What a Phage-Tropism-Type Domain Asks of a Small Helical Binder

The target is a major tropism determinant N-terminal domain-containing protein from Alphaproteobacteria.
Target sequence: MANTDAAFGLKPIRYRDGAPYNGAVKRYYIGTGDSNNLFIGDVVALSGSGDSATGVPGIVRHTAGAGSSAGDGPVGVVMGFENLTSDNLSRTYRPASTAMFVFVADSPNLVFIAQEDSDTSTLDQDDIGLNANIVIGTGSTTTGVSAVEIDSNTAATTATLDLRILGLHRRPDNEIGTNAIWEVMLNNHPWLSLEGE
Starting binder, the first template: PSDEEINRGYDTLIEAMREVLRILRERKAAGGDPRYIDNKIREAQSMLDILERNRGRRDIRPIFDAANSHAFFLLD

Here is the predicted structure of the unmutated complex.
Amino acid sequence: MANTDAAFGLKPIRYRDGAPYNGAVKRYYIGTGDSNNLFIGDVVALSGSGDSATGVPGIVRHTAGAGSSAGDGPVGVVMGFENLTSDNLSRTYRPASTAMFVFVADSPNLVFIAQEDSDTSTLDQDDIGLNANIVIGTGSTTTGVSAVEIDSNTAATTATLDLRILGLHRRPDNEIGTNAIWEVMLNNHPWLSLEGE
Amino acid sequence: PSDEEINRGYDTLIEAMREVLRILRERKAAGGDPRYIDNKIREAQSMLDILERNRGRRDIRPIFDAANSHAFFLLD
């Protein structure tokens, strides 16, 4: 039996303590300066700024492997878009260089599922507990769905990688091997308490 | 927003849900697990039906509900 090859980005499924994902999101701002399309299931990072009119914190599409071990890793995953303007009323994705508000699942305790890209190598049980980068594919401008995957070839102890691998996602059509779906957490999350400030 | 802008919103989401359905039906035909895929098809079809039934009205709630639902995660 072979796993389906169909990337879907990161999908939140539960919190680390086992509670089911409850749909909680927070509003963020993406400005015109980000030249990437942004899709549902994409990983985002803090921009270091925000919307000057509203004070809503700013994000950019996370660049694979760009985080640091000092809590400057990805902040969350795109769950949807808030726009009521005539050109954004119902878009399924954020077009490049378009300012809009974005709903992000940003809890540092979230567990996500994602498919591995299986490029060069595949993950197995010896990779549980390792870190890995994402790989950014081409999302769908029709469905708005991300093509982000786990970059299988980057699995290592390296502290700056984007994700932590927790284990194989248990469901009947998923097994260790090519295109497997794994449970992951975001690594070096900026909203984690560091020293109590 | 104008009637034309509202209708464009419906058409965008209708196209998106039709594409989700097309993919799910393709996966089912290729031997996907029917317990898993049939539930996803049912959810996608329900959203599509709501959008199609309300197209032409000035009510934007179905557009907003579809855009902010987790329906697009049906492709996992």
Every structure and every outcome described here is computed by a model; none has been measured in an experiment.

Is binding impaired by E5H, I63S and D76M together? In the template, the binder's Glu5, on helix 1, hydrogen-bonds to target Ser86 and rests against it. Ile63, on helix 3, only grazes target Leu89. Asp76, at the chain's end, lies against target Phe8 and Lys11, forms salt bridges with Lys11 and Arg171, and makes a backbone hydrogen bond to Arg171.
Prediction: yes, badly impaired, so the template stays. His5 keeps touching Ser86 but loses the hydrogen bond, and Ser63 touches nothing steadily. Met76 still covers Phe8 and Lys11, without the salt bridges or the backbone bond. A likely reason is the lost negative charge beside two basic target residues, though three swaps came together.

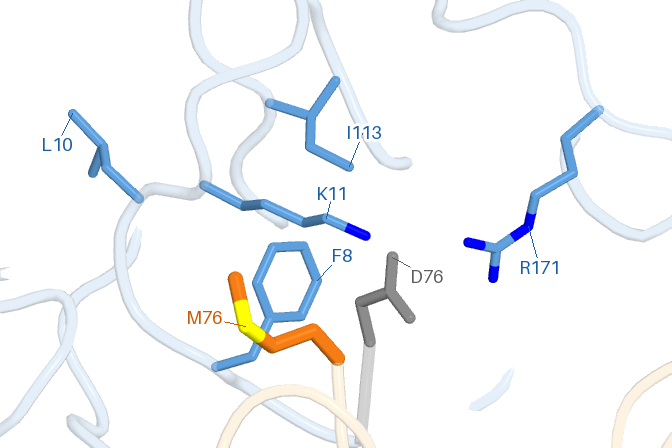
The binder's D76M swap, old side chain gray and new one orange, near target residues Phe8, Lys11 and Arg171 in blue. Throughout, dashed lines are the polar contacts of just the one model drawn; the text goes by what most predictions agree on, which may be fewer bonds.

So if I introduce I6V and D33Y, does binding go down? Ile6, on helix 1, lightly touches target Leu89. Asp33, in the loop between helices 1 and 2, lightly touches target Pro172.
Prediction: no, it holds roughly steady, and the template stays. Val6 has no steady contact. Tyr33 reaches target Met1, Pro172 and Asp173 and hydrogen-bonds to the backbone of Pro172. Elsewhere, binder Leu13 and Glu15 lose their contacts with Ser90 and Thr142, which may offset the gain.

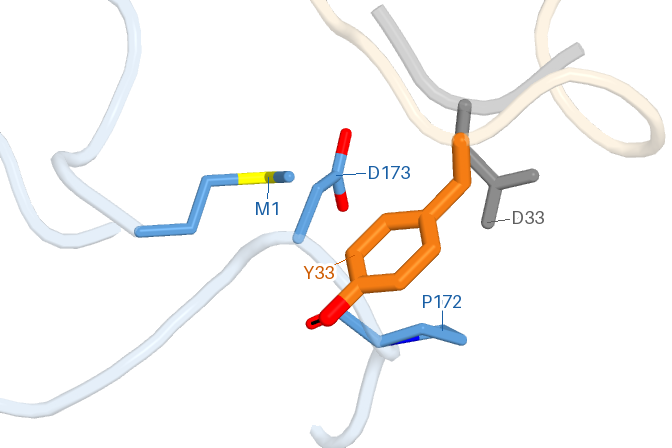
The binder's D33Y swap beside target residues Met1, Pro172 and Asp173.

What happens to binding if we go with A16I, N68R and F72W? Ala16, on helix 1, brushes target Thr92, Thr142 and Thr143. Asn68, on helix 3, brushes Phe81 and Phe103. Phe72, also on helix 3, sits against Ile40, Thr92 and Thr143.
Prediction: it gets much weaker, and the template stays. Yet Arg68 now hydrogen-bonds to the backbone of target Leu89, and Trp72 touches more residues than Phe72 did, among them Leu10, Lys11 and Met79. Binder Glu15 and Val20 lose their threonine contacts, but the contacts as a whole don't explain so large a drop.

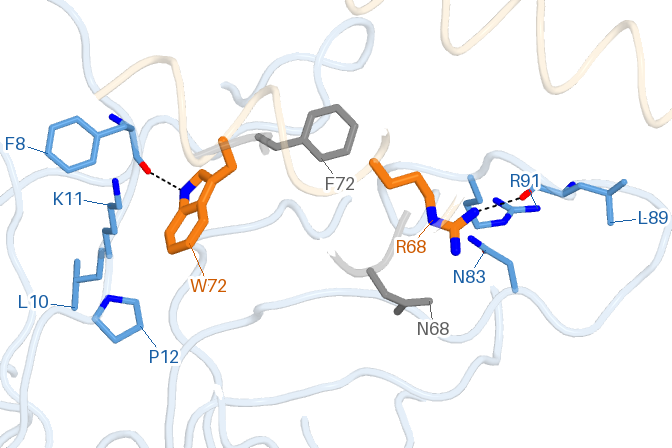
The binder's F72W and N68R swaps, with target residues Phe8, Lys11, Leu89 and Arg91 among those drawn.

Is binding impaired by E5D, R8A and F72Y? Glu5 has its hydrogen bond to target Ser86, Arg8 on helix 1 grazes Ser90, and Phe72 covers Ile40, Thr92 and Thr143.
Prediction: no, it's roughly preserved, and the template stays. Asp5 still touches Ser86 but without the hydrogen bond, Ala8 still grazes Ser90, and Tyr72 keeps only Ile40. Binder Asp76 also loses its salt bridge with Arg171. From these losses one might have expected a decline, so the contacts leave the steady result unexplained.

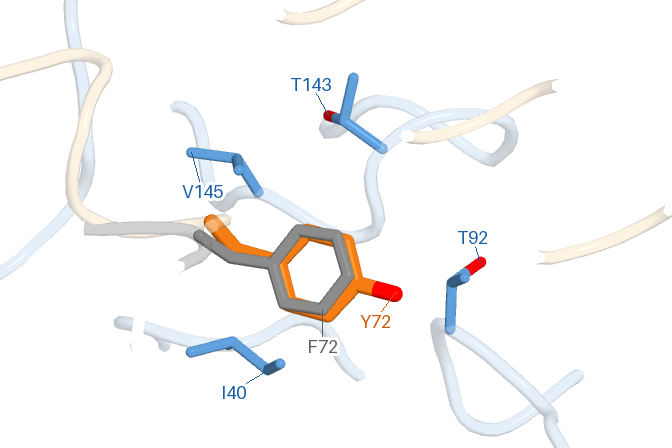
The binder's F72Y swap near target residues Ile40, Thr92, Thr143 and Val145.

So if I introduce E15L and R27F, does binding go down? Both positions are on helix 1. Glu15 rests against target Thr142, and Arg27 lightly touches Thr4 and Ala6.
Prediction: yes, it drops a long way, and the template stays. The model finds no dependable placement for this candidate, so there are no new contacts to read. Both swaps trade a charged side chain for an oily one, which may suit these surroundings poorly, but neither can be singled out.

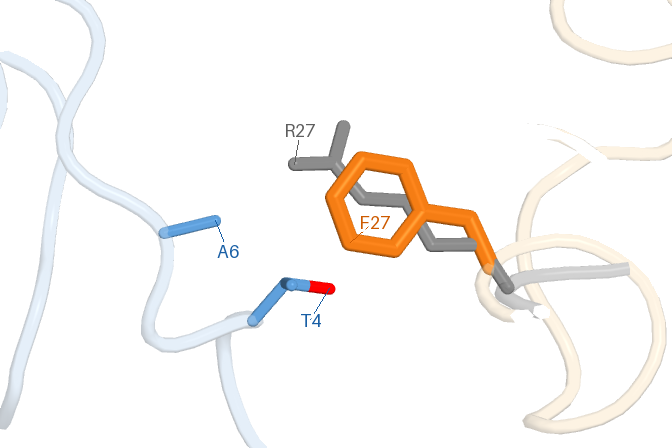
The binder's R27F swap, laid onto the earlier design's pose, near target residues Thr4 and Ala6.

What happens to binding if we go with E15H, D33I and Y36Q? Glu15 rests against target Thr142, and Asp33 grazes Pro172. Tyr36, on helix 2, hydrogen-bonds to Arg171 and lies against it.
Prediction: nothing much; it's roughly unchanged, and the template stays. His15 keeps Thr142, and Ile33 settles on Pro172 and Asp173. Gln36 leaves Arg171 and only grazes those same two residues. The contact gained at position 33 may make up for the one lost at 36.

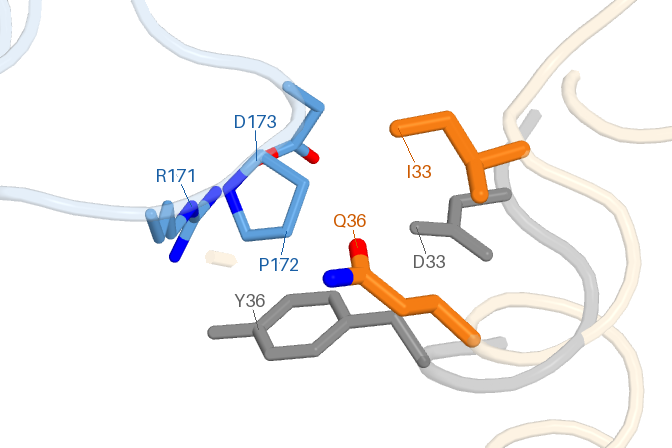
The binder's Y36Q and D33I swaps around target residues Arg171, Pro172 and Asp173.

Is binding impaired by G9A and Y36R? Gly9, on helix 1, grazes target Ser90, while Tyr36 holds Arg171 as before.
Prediction: not at all; it's enhanced, and this candidate becomes the template. Ala9 now rests on target Leu89. Arg36 lies against Arg171, a neighbour of like charge, but forms a salt bridge with Asp173. That pairing of opposite charges may help, though the two swaps aren't separated.

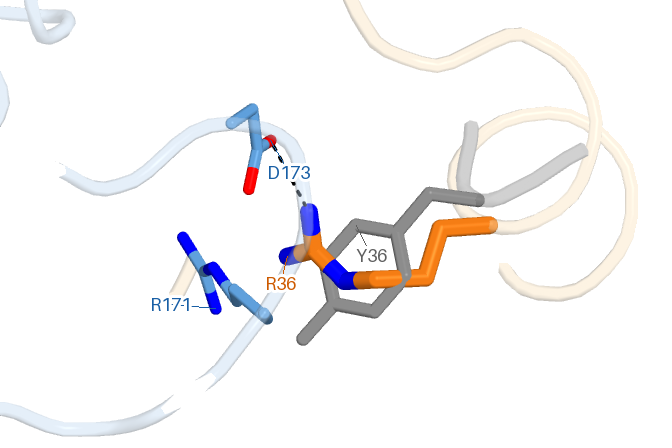
The binder's Y36R swap between target residues Arg171 and Asp173.

So if I introduce A9N and D76V, does binding go down? Ala9 touches target Leu89. In this template Asp76 covers Phe8 and Lys11, with a salt bridge to Lys11 and a backbone hydrogen bond to Arg171.
Prediction: yes, it drops sharply, and the template stays. Asn9 gains hydrogen bonds to Ser90 and to the backbones of Ser86, Leu89 and Ser90. Val76 keeps everything but the salt bridge. Losing the negative charge is again a plausible cause, but Asn9 may contribute.

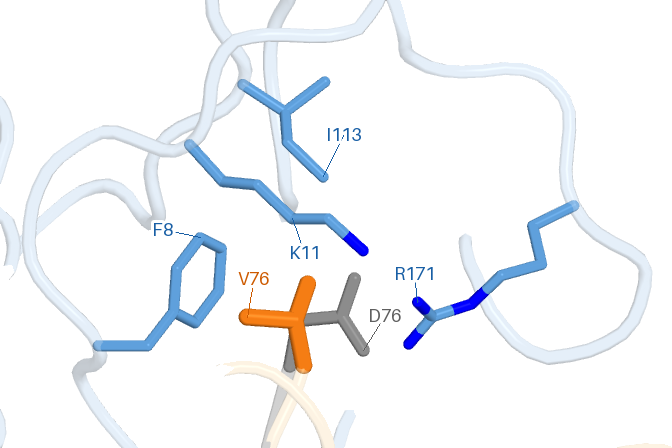
The binder's D76V swap near target residues Phe8, Lys11, Ile113 and Arg171.

What happens to binding if we go with I6M, A16H and H70T? Ile6 grazes target Leu89, Ala16 grazes Thr92, Thr142 and Thr143, and His70, on helix 3, has no steady contact.
Prediction: nothing really; it's about the same, and the template stays. Met6 touches nothing steadily, His16 hydrogen-bonds to the backbone of target Thr142, and Thr70 meets Thr92 and Thr143. Meanwhile binder Asp76 loses its contact and salt bridge with Lys11. Gains and losses may roughly cancel.

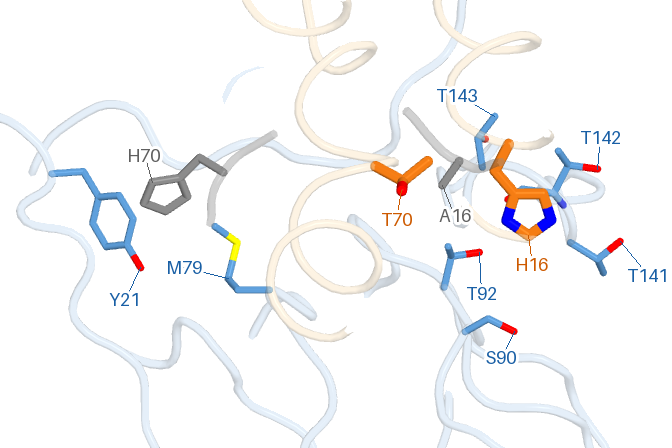
The binder's A16H and H70T swaps, with target residues Thr92, Thr142 and Thr143 among those drawn.

Is binding impaired by L13R, R61Y and D65F? Leu13, on helix 1, rests against target Ser90. Arg61 and Asp65, on helix 3, have no steady contact.
Prediction: no, it's enhanced, and this candidate is the new template. Arg13 hydrogen-bonds to target Asn83 and to the backbones of Leu89 and Arg91. Tyr61 lies against Glu82, Leu84 and Phe103, and Phe65 against Phe103. The binder also shifts its pose. A polar side chain on a polar loop, and aromatic rings beside oily residues, are reasonable matches, but the credit is shared.

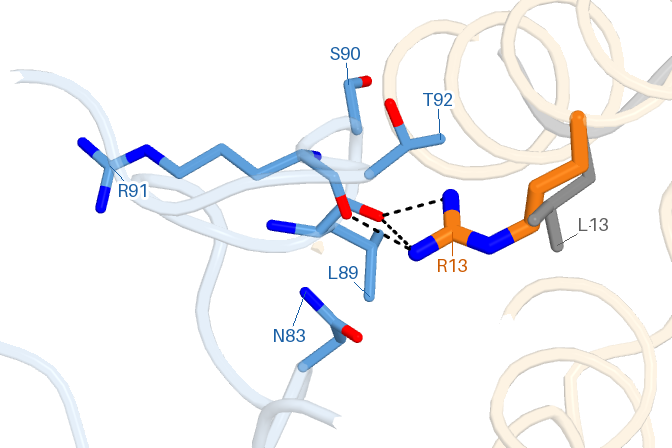
The binder's L13R swap among target residues Asn83, Leu89, Ser90 and Arg91.

So if I introduce I6V, A9P and Y61V, does binding go down? Ile6 and Ala9 both now rest on target Leu89, and Ala9 adds a backbone hydrogen bond to Ser90. Tyr61 covers Glu82, Leu84 and Phe103.
Prediction: yes, it drops, and the template stays. Val6 loses its steady contact, Pro9 keeps Leu89 but not the backbone bond, and Val61 only grazes Leu89. Valine is smaller than tyrosine and has no ring, which may explain part of the loss.

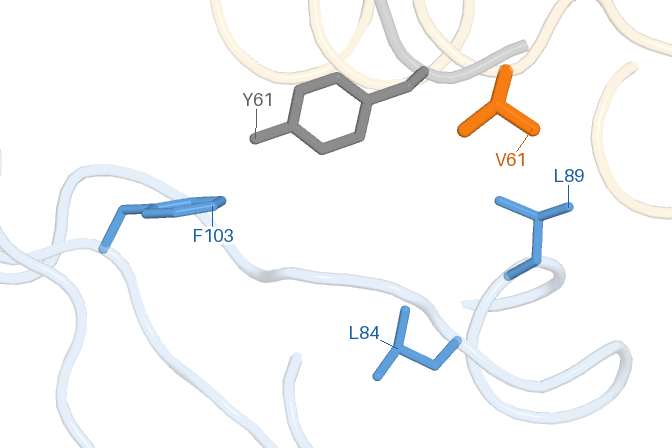
The binder's Y61V swap near target residues Leu84, Leu89 and Phe103.

What happens to binding if we go with R8Y, A16Q and L75N? Arg8 grazes target Ser90, Ala16 grazes Thr142 and Thr143, and Leu75, near the chain's end, grazes Phe8, Thr143 and Val145.
Prediction: it gets far weaker, and the template stays. The model can't place this candidate reliably, so the new contacts are unknown. Asparagine is a poorer partner than leucine for oily neighbours, but nothing isolates that swap.

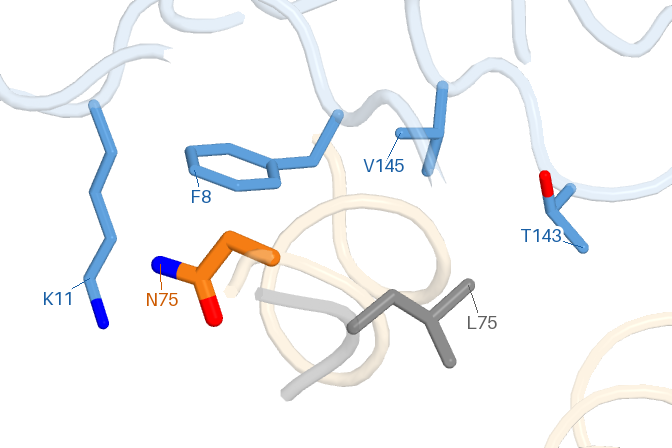
The binder's L75N swap, laid onto the earlier design's pose, near target residues Phe8, Lys11, Thr143 and Val145.

Is binding impaired by E5D, F64L and F73N? Glu5 hydrogen-bonds to target Ser86, and Phe64, on helix 3, rests on Leu89. Phe73, also on helix 3, covers Lys11 and Met79 and makes a backbone hydrogen bond to Lys11.
Prediction: not at all; it improves, and this candidate becomes the template. Asp5 and Leu64 keep their predecessors' contacts, while Asn73 only grazes Lys11. Binder Thr12 and Arg13 each gain a hydrogen bond to the backbone of Ser90, which may outweigh what is lost at 73.

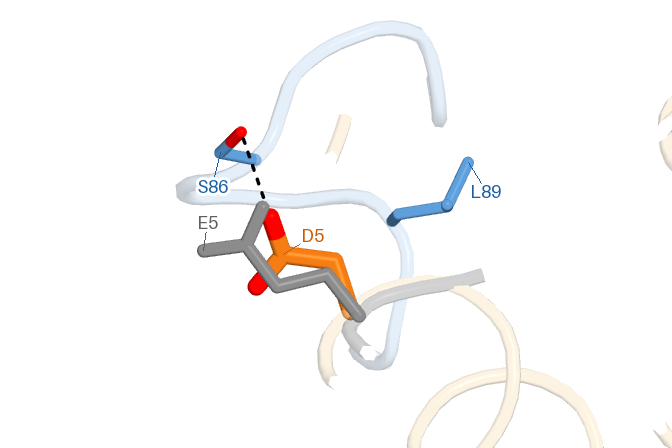
The binder's E5D swap beside target residues Ser86 and Leu89.

So if I introduce P1V, D5S and A71K, does binding go down? Pro1, at the start of the chain, rests on target Leu89, Asp5 hydrogen-bonds to Ser86, and Ala71, on helix 3, touches Thr143.
Prediction: yes, it drops, and the template stays. Val1 and Ser5 make only glancing contacts, and Lys71 none that is steady. Binder Arg13 and Tyr61 each lose a hydrogen bond to the target's backbone as well. Serine is shorter than aspartate and uncharged, which may be why the bond to Ser86 goes.

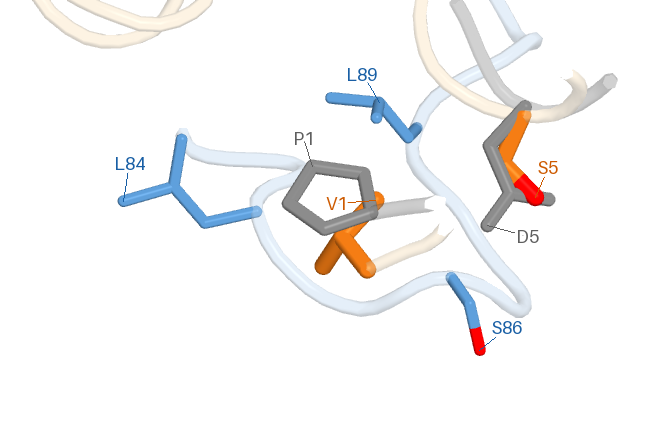
The binder's P1V and D5S swaps near target residues Leu84, Ser86 and Leu89.

What happens to binding if we go with R8K and D76E? Arg8 now rests against target Ser90. Asp76 covers Phe8 and Lys11, with salt bridges to Lys11 and Arg171 and a backbone hydrogen bond to Arg171.
Prediction: it's roughly unchanged, and the template stays. Lys8 keeps Ser90. Glu76 keeps both salt bridges and adds Ile113, but loses the backbone bond. Both swaps preserve charge, which fits the steady result.

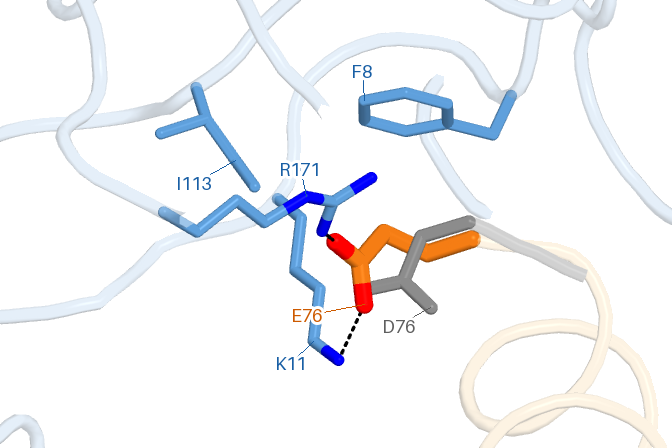
The binder's D76E swap near target residues Phe8, Lys11, Ile113 and Arg171.

The best design overall is therefore the template formed by E5D, F64L and F73N on top of the earlier gains, and its predicted binding is far stronger than the starting binder's.
Final binder: PSDEDINRAYDTRIEAMREVLRILRERKAAGGDPRRIDNKIREAQSMLDILERNRGRRDIYPILFAANSHAFNLLD

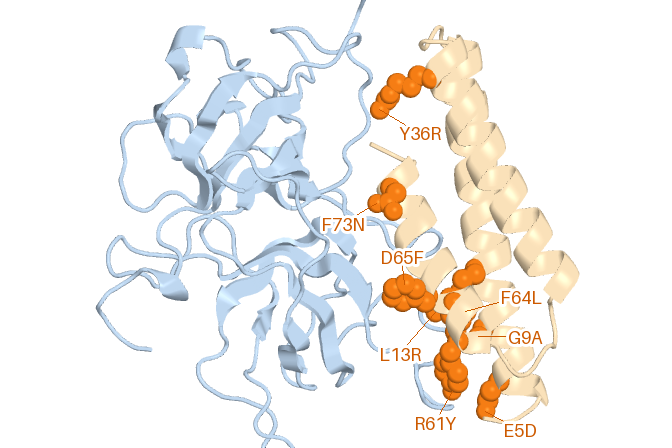
The whole final complex, target pale blue and binder pale orange, with the side chains that differ from the start as orange spheres.

What does this target want from a binder? At position 76, beside target Lys11 and Arg171, the predictions favor an acid: aspartate and glutamate both serve, while both candidates with a neutral residue there fall far. Single salt bridges at this site do come and go without much change, so the case is strong but not closed. At position 5, facing Ser86, an acid is also favored; histidine and serine appear only in candidates that the model ranks lower.

Along the target's loop from Asn83 to Arg91, the predictions favor arginine at 13 for its hydrogen bonds, tyrosine at 61, leucine at 64 and a small alanine at 9, where asparagine and proline both accompany losses. At 36, arginine can pair with Asp173, while glutamine is merely tolerated. At 72, phenylalanine or tyrosine looks safer than tryptophan.

The predictions also advise against removing the acid at 76, and suggest being wary of oily swaps at 15 and 27 or a polar one at 75. Most swaps were tried in groups, so these remain leanings, not proofs.